# Mutational analysis of a minibinder against an Arabidopsis sHSP domain

The target is the sHSP domain of the putative 57 kDa heat shock protein from Arabidopsis thaliana.

Target sequence: SVLEGPMMPYETKQLSNGGLYMRVDMPGVPSEKFMVAVDGDGVVTIMGRAPVTMHDTSGRTYVAKVANVPRGYDGGRIKLVPKHGVIRLTIPSN

Starting binder sequence: GGKTYIYFLGVKDDPNAKAFVKYLKKAAKAKADAKEVAKAAKKYMKPDKAKFVESLLSKEKKKKLPKVIEMPDGSVDEFFN

Structure prediction before any mutation:
């Protein structure tokens, strides 16, 4: 199954250096199973795949649309710090 | 629209991801047709990931391919430690 939108809690805040920080929780997703895209409208979409467990034969795919990147931020220079179950992003200011 | 980007993680440990990223970079330089790139993604990755790529490509006016970014390593902990 696929989970989208407000079912994926996230936080944002502005960093002291002017960049934008985001954290998106995707339980069970290993650090290497995230993919991030920025479309032409500035929408950041994060996909994560939680692997099959011994009791869950289908696996789980999460898709979260994280609010539009505001003007003044560069979606081409996102730093990603994926960890098990969570991905953190920083987006530098222009 | 603005510029589009796709960020791949775990590429060095996944031969199919390596192959697709190489394909996508070459396709972008050749200005390949986005429909053909979306079809090709199905050869390299599981259906849900291929559908994610297809969705990104289908949204783009003028059918521009995204810039591919491979993420080797990064830590937000440097900002919070």
């Amino acid at each position: 199954s696929v989970l989208e939108g407000p079912m994926m809690p996230y936080e944002t805040k502005q960093l002291s250096n002017g960049g934008l920080y985001m954290r998106v929780d995707m339980p069970g997703v290993p650090s290497e199973k995230f993919m991030v895209a920025v479309d032409g409208d500035g929408v950041v979409t994060i996909m994560g795949r939680a692997p099959v467990t011994m009791h869950d034969t289908s696996g789980r795919t999460y898709v979260a649309k994280v609010a539009n990147v505001p003007r003044g931020y560069d979606g081409g220079r996102i730093k990603l710090v994926p960890k098990h179950g969570v991905i953190r992003l920083t987006i530098p200011s222009n | 629209g603005g510029k589009t980007y796709i960020y791949f993680l775990g590429v060095k440990d996944d031969p199919n991801a390596k192959a697709f990223v190489k394909y996508l970079k070459k396709a972008a330089k050749a200005k390949a047709d986005a429909k053909e790139v979306a079809k090709a993604a199905k050869k390299y990755m599981k259906p849900d990931k291929a559908k994610f790529v297809e969705s990104l490509l289908s949204k783009e006016k003028k059918k521009k391919l995204p810039k591919v970014i491979e993420m080797p390593d990064g830590s937000v902990d440097e900002f919070f430690n």

Every structure and binding outcome described here comes from computational prediction, not measurement.

## Trial 1: L9A+V53Y+P66K

The binder mutations L9A+V53Y+P66K leave predicted affinity about the same. Binder L9 rests against target F34, L80 and P82, whereas the shorter alanine only grazes that region. Position 53 stays marginal, and position 66 has no stable target contact. The binder shifts and its K3 gains a backbone hydrogen bond with target G40, which may help offset the lost packing. The starting design remains the baseline.

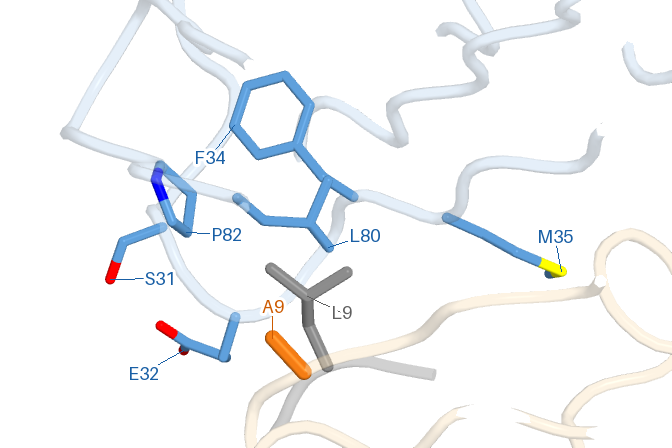
L9A near target F34, L80 and P82, with the old side chain gray, the new one orange and target residues blue. Dashes in these pictures mark polar contacts in a single prediction; the text follows the consensus of the predictions, so the two can differ.

## Trial 2: G2D

G2D is computed to be neutral and is not kept. The glycine, in a binder loop, forms a backbone hydrogen bond with target G40, which aspartate merely brushes. Binder D48 loses its salt bridge to target R49, while binder K49 gains a hydrogen bond to the target E32 backbone, so losses and gains may cancel.

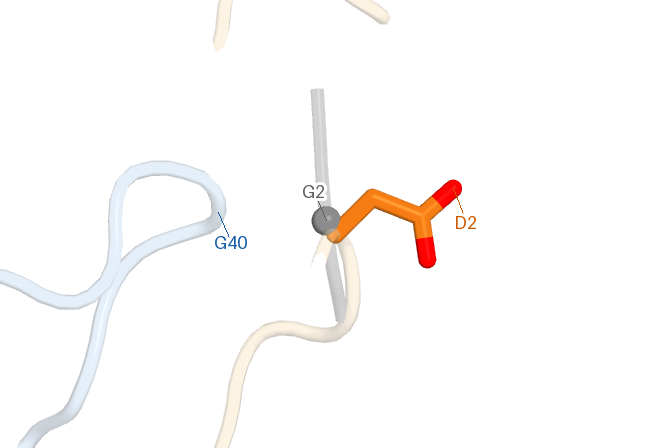
G2D beside target G40.

## Trial 3: G1S+F8N+V53I

G1S+F8N+V53I is predicted to boost binding slightly and becomes the baseline. In the binder's first strand, position 8 trades packing against target M35 for a hydrogen bond to the target F34 backbone, a suitable partner for an amide side chain. Positions 1 and 53 make little or no contact. The new bond may help, but no single mutation can be credited.

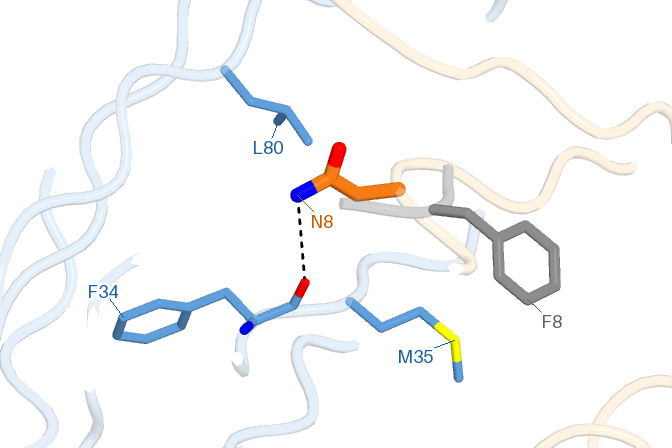
F8N with target F34, M35 and L80.

## Trial 4: N8L

With N8L, predicted affinity decreases, so asparagine stays. Leucine lies against target M35, but its side chain cannot hydrogen-bond to the target F34 backbone. The binder also shifts, separating its L56 from target D39. In this baseline, a polar group seems to suit position 8 better than added hydrophobic contact.

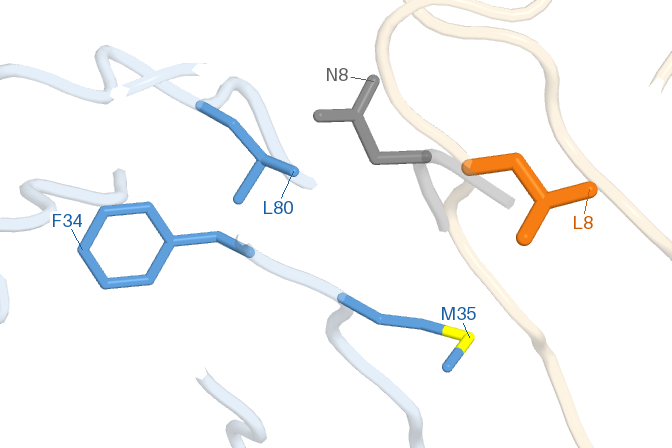
N8L with target F34, M35 and L80.

## Trial 5: Y7L

Y7L is a far poorer predicted binder and is discarded. Binder Y7 pairs its backbone with target V36, nestles against target V36, G76, I78 and L80, and hydrogen-bonds to the target backbone from G75 to I78. The leucine variant cannot be placed reliably on the target. Leucine lacks both the ring and the hydroxyl, suggesting that this site needs tyrosine's combination of reach, packing and polarity.

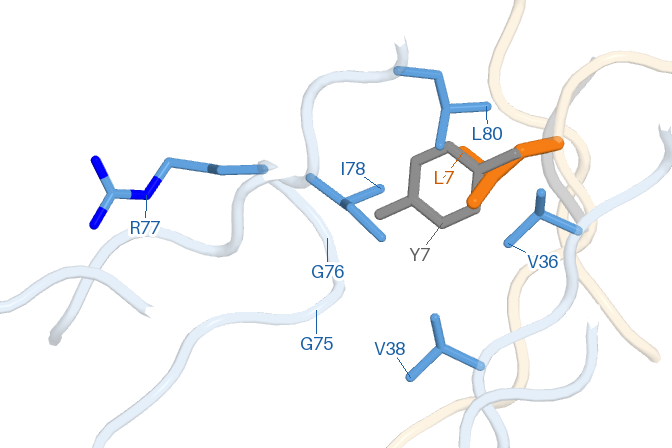
Y7L among target V36, V38, G75 to I78 and L80.

## Trial 6: I6F+Y7D+N8M

I6F+Y7D+N8M is computed to be strongly unfavorable and is dropped. In the baseline, these first-strand residues engage target F34 to V36 and the G75 to I78 loop. The variant gives no dependable binding geometry. Placing a short, charged aspartate in the largely hydrophobic tyrosine site is a plausible cause, although the other mutations may contribute.

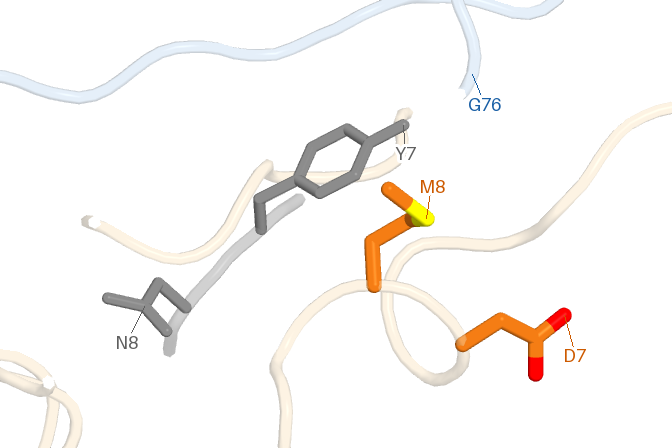
Y7D+N8M near target G76, with the old binder overlaid on the new pose.

## Trial 7: T4I+V76I

Predicted affinity increases with T4I+V76I, and both mutations are carried forward. Binder I4 lies against target D39, as threonine did, and position 76 goes from no stable contact to skimming target V81. Binder F52 also reaches target V63. Isoleucine suits strands and adds hydrophobic surface at both positions, but these small contact changes do not reveal which mutation matters.

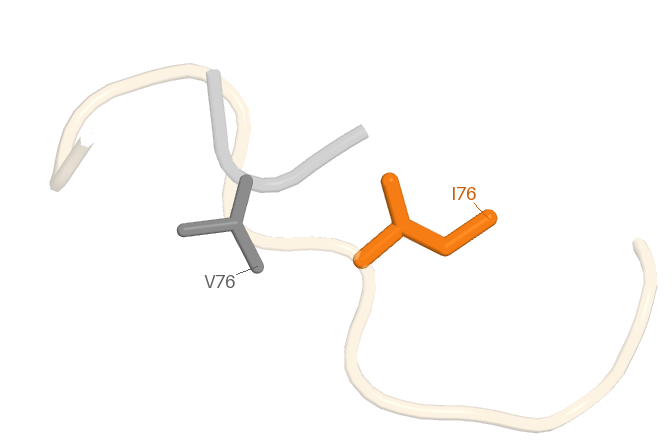
V76I, with the old binder overlaid on the new pose.

## Trial 8: K46D

K46D makes no appreciable difference to predicted binding, and the baseline stands. The binder's loop lysine has no consistent target partner, whereas aspartate forms a salt bridge with target K33. The binder moves, however, and loses the bond from its N8 to target F34 and the contact of its F52 with target V63. An added charge pair may be worth no more than these losses.

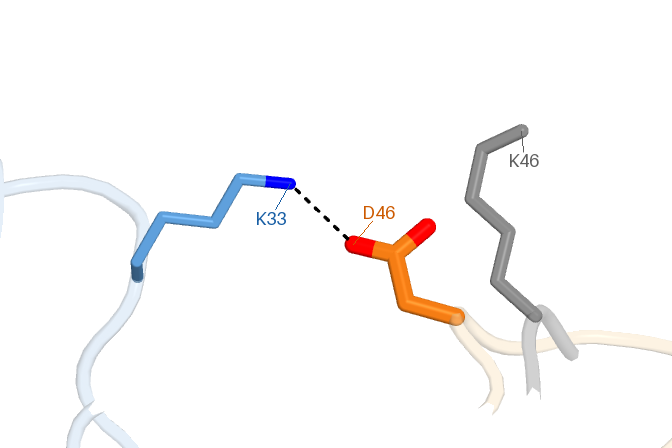
K46D and target K33, with the old binder overlaid on the new pose.

## Trial 9: G2N+S75T+F79Q

G2N+S75T+F79Q is predicted to bind about as well as the baseline and is not adopted. Binder N2 hydrogen-bonds to the backbone of target G40, which glycine only brushes in this baseline. Binder T75 comes just within reach of target V81, and position 79 moves from target L15 to K79. These peripheral contacts appear exchangeable, though opposing effects could be hidden.

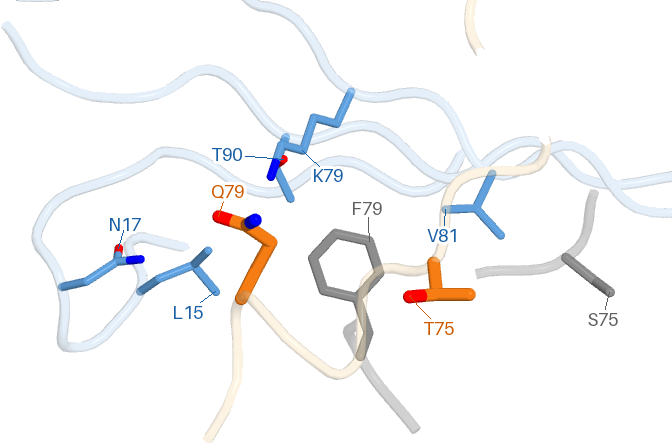
S75T+F79Q near target L15, K79 and V81, with the old binder overlaid on the new pose.

## Trial 10: K3R+I69Y

K3R+I69Y is predicted to diminish binding and is set aside. Binder position 3 keeps its positive charge and its faint contact with target V38 to G40. Position 69 exchanges packing against target G76 for a hydrogen bond to its backbone, and binder Y7 also stops packing there. A second tyrosine may crowd this loop, although its effect is not isolated.

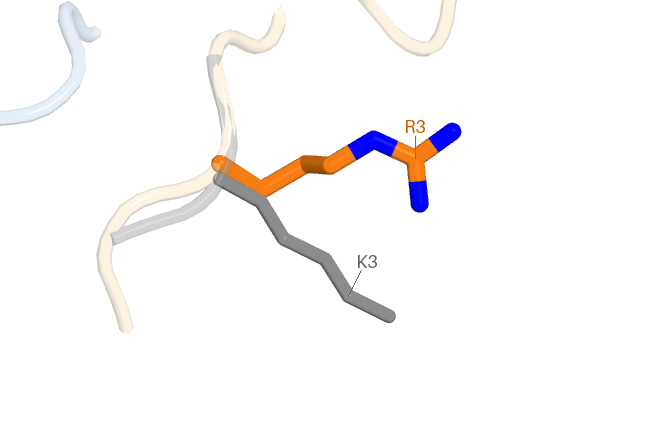
K3R on the binder.

## Trial 11: K49Y+I76M

K49Y+I76M is a poorer predicted binder, so neither mutation is kept. In the binder's third helix, K49 lies across target M35 and M47, while tyrosine retains only M47. Binder M76 reaches target P82 as the pose shifts, and binder F52 leaves target V63. A rigid ring may fit between the methionines less well than a flexible chain, but either mutation could be responsible.

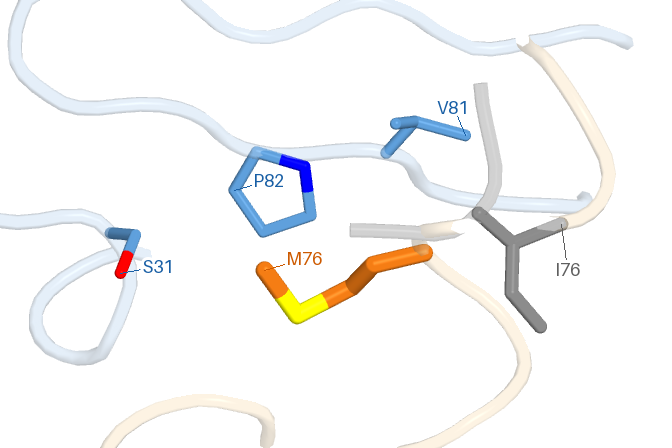
I76M with target S31, V81 and P82.

## Trial 12: E78D+F79I

Predicted affinity is essentially unchanged by E78D+F79I, and the baseline is retained. Unlike the glutamate it replaces, binder D78 contacts target V81 and forms salt bridges with target K83 and R88. Position 79 gives up target L15 and scarcely reaches T90. The charge pairs may only repay the lost aromatic packing and their own cost of shedding water.

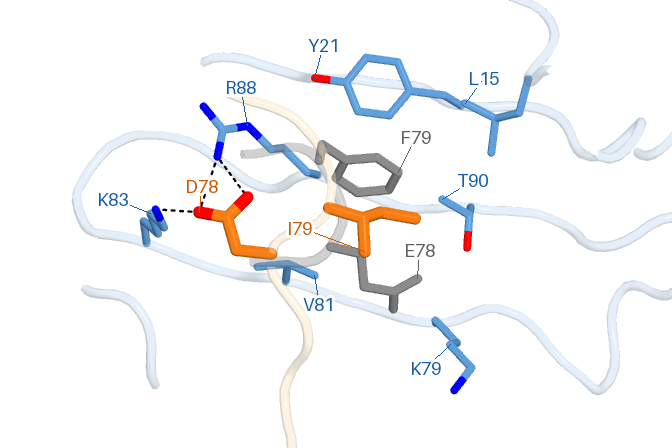
E78D+F79I with target L15, V81, K83, R88 and T90.

## Trial 13: D77W

D77W is computed to be favorable and joins the baseline. This third-strand position loses a salt bridge with target K83, and tryptophan only grazes target M35. The binder settles differently, with its N8 and I53 against target M35 and its L9 against target L80. The benefit therefore seems indirect, arising from improved packing elsewhere. The hydrogen bond from binder N8 to target F34 disappears, so it is apparently dispensable in this pose.

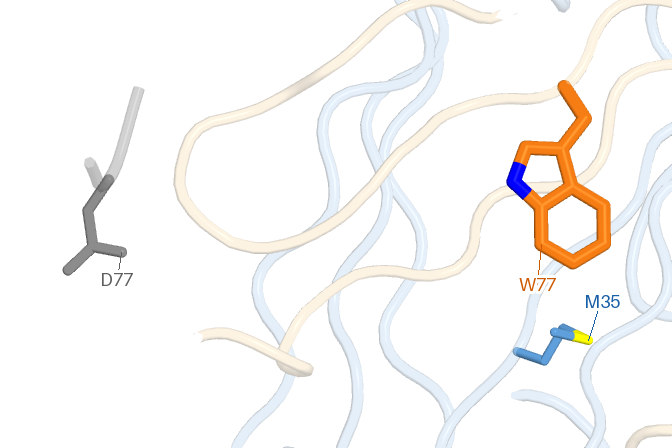
D77W and target M35, with the old binder overlaid on the new pose.

## Trial 14: E60Y

With E60Y, predicted affinity decreases sharply, and the mutation is rejected. The binder's loop glutamate hardly meets target G40, whereas tyrosine hydrogen-bonds to its backbone. Meanwhile, binder I6 and N8 lose target M35, and binder L9 loses target L80. The lost packing may outweigh the new bond, though the contacts do not fully explain so large a drop.

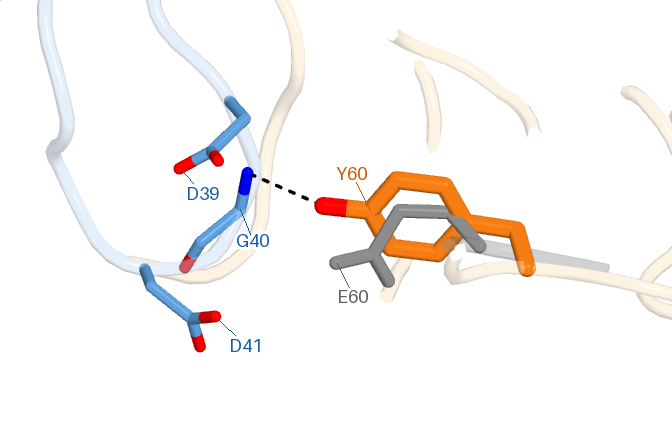
E60Y beside target D39, G40 and D41.

## Trial 15: K49Q

K49Q is a slightly better predicted binder and becomes the baseline. Glutamine preserves the contacts with target M35 and M47 and adds one with target R49, perhaps because a neutral chain approaches arginine more easily than lysine does. Binder L9 also gains a backbone hydrogen bond with target F34, extending the strand pairing, and meets target P82.

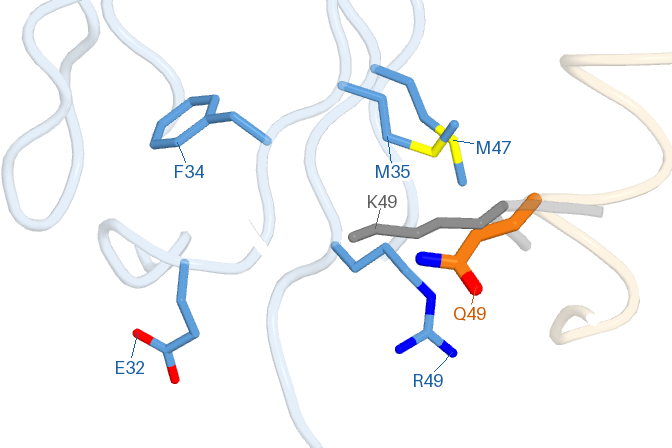
K49Q with target M35, M47 and R49.

## Trial 16: W77F

W77F is predicted to diminish binding greatly, so tryptophan stays. Tryptophan has at most a glancing contact with target M35 and phenylalanine has no stable one, so direct contacts do not explain the result. Elsewhere, binder G2 loses its backbone bond with target G40, and binder Y7 and N8 lose packing against target G76 and M35, respectively. The larger ring may support the binder's fold or orientation.

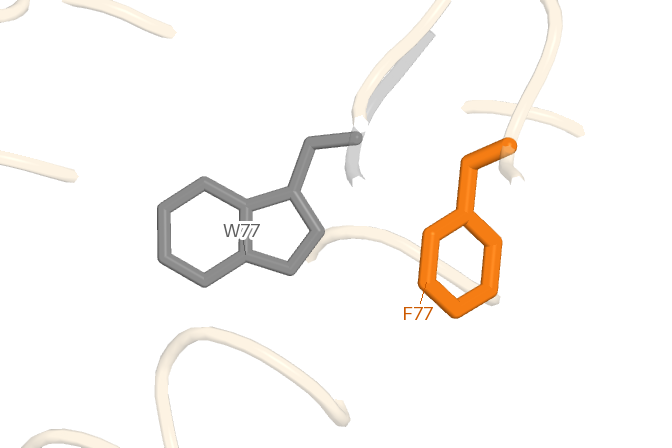
W77F, with the old binder overlaid on the new pose.

## Trial 17: Q49F

Q49F is computed to be unfavorable and is not carried forward. Phenylalanine meets target M35, M47 and R49, just as glutamine does, but binder L9 loses its backbone bond with target F34, and binder Y5 its packing against target V38. Together with the K49Y+I76M result, this suggests that an aromatic ring here disturbs the neighboring interface.

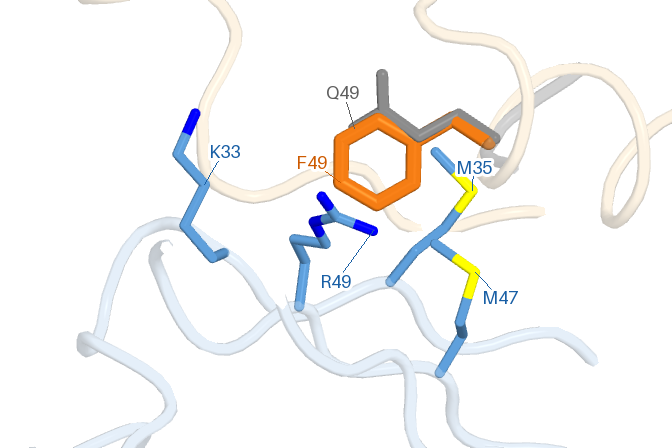
Q49F with target K33, M35, M47 and R49.

## Final design and target preferences

The best design is that of trial 15, which carries G1S+T4I+F8N+K49Q+V53I+V76I+D77W. It is a far better predicted binder than the starting design, and its interface is modelled with confidence.

Final binder sequence: SGKIYIYNLGVKDDPNAKAFVKYLKKAAKAKADAKEVAKAAKKYMKPDQAKFIESLLSKEKKKKLPKVIEMPDGSIWEFFN

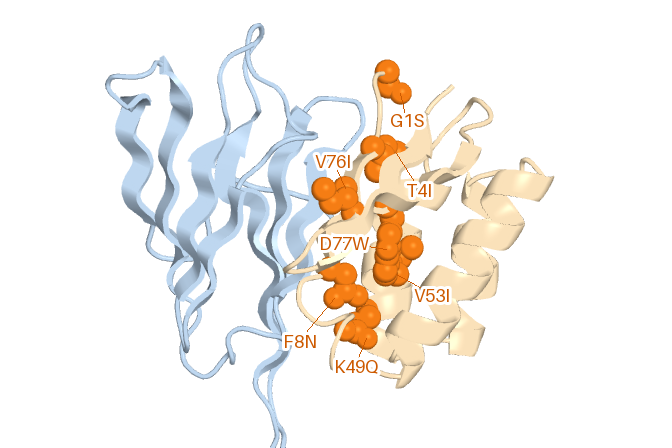
The final complex, with the target pale blue, the binder pale orange and side chains that differ from the start as orange spheres.

The predictions favor a binder that pairs a strand with the target, using backbone hydrogen bonds from binder G2, Y5, Y7 and L9 to target G40, V38, V36 and F34, respectively. Tyrosine at position 7 appears central, filling a hydrophobic site while bonding to the target's G75 to I78 backbone. Asparagine is preferred to leucine at position 8.

The binder's third helix covers the adjacent sheet. Its hydrophobic F52, I53 and L56 sit around target M35 and A37, flanked by salt bridges from binder D48 to target R49 and from binder K59 to target D39, although none of these positions is varied alone. Binder position 49 does best with a flexible, neutral glutamine, and position 77 with tryptophan despite its minimal direct contact.

The predictions argue against replacing binder Y7 or W77, and against aromatic rings at positions 49, 60 and possibly 69. Extra peripheral salt bridges or hydrogen bonds bring no reliable predicted gain, so the favored designs first preserve the strand pairing and the packing around target M35 and L80.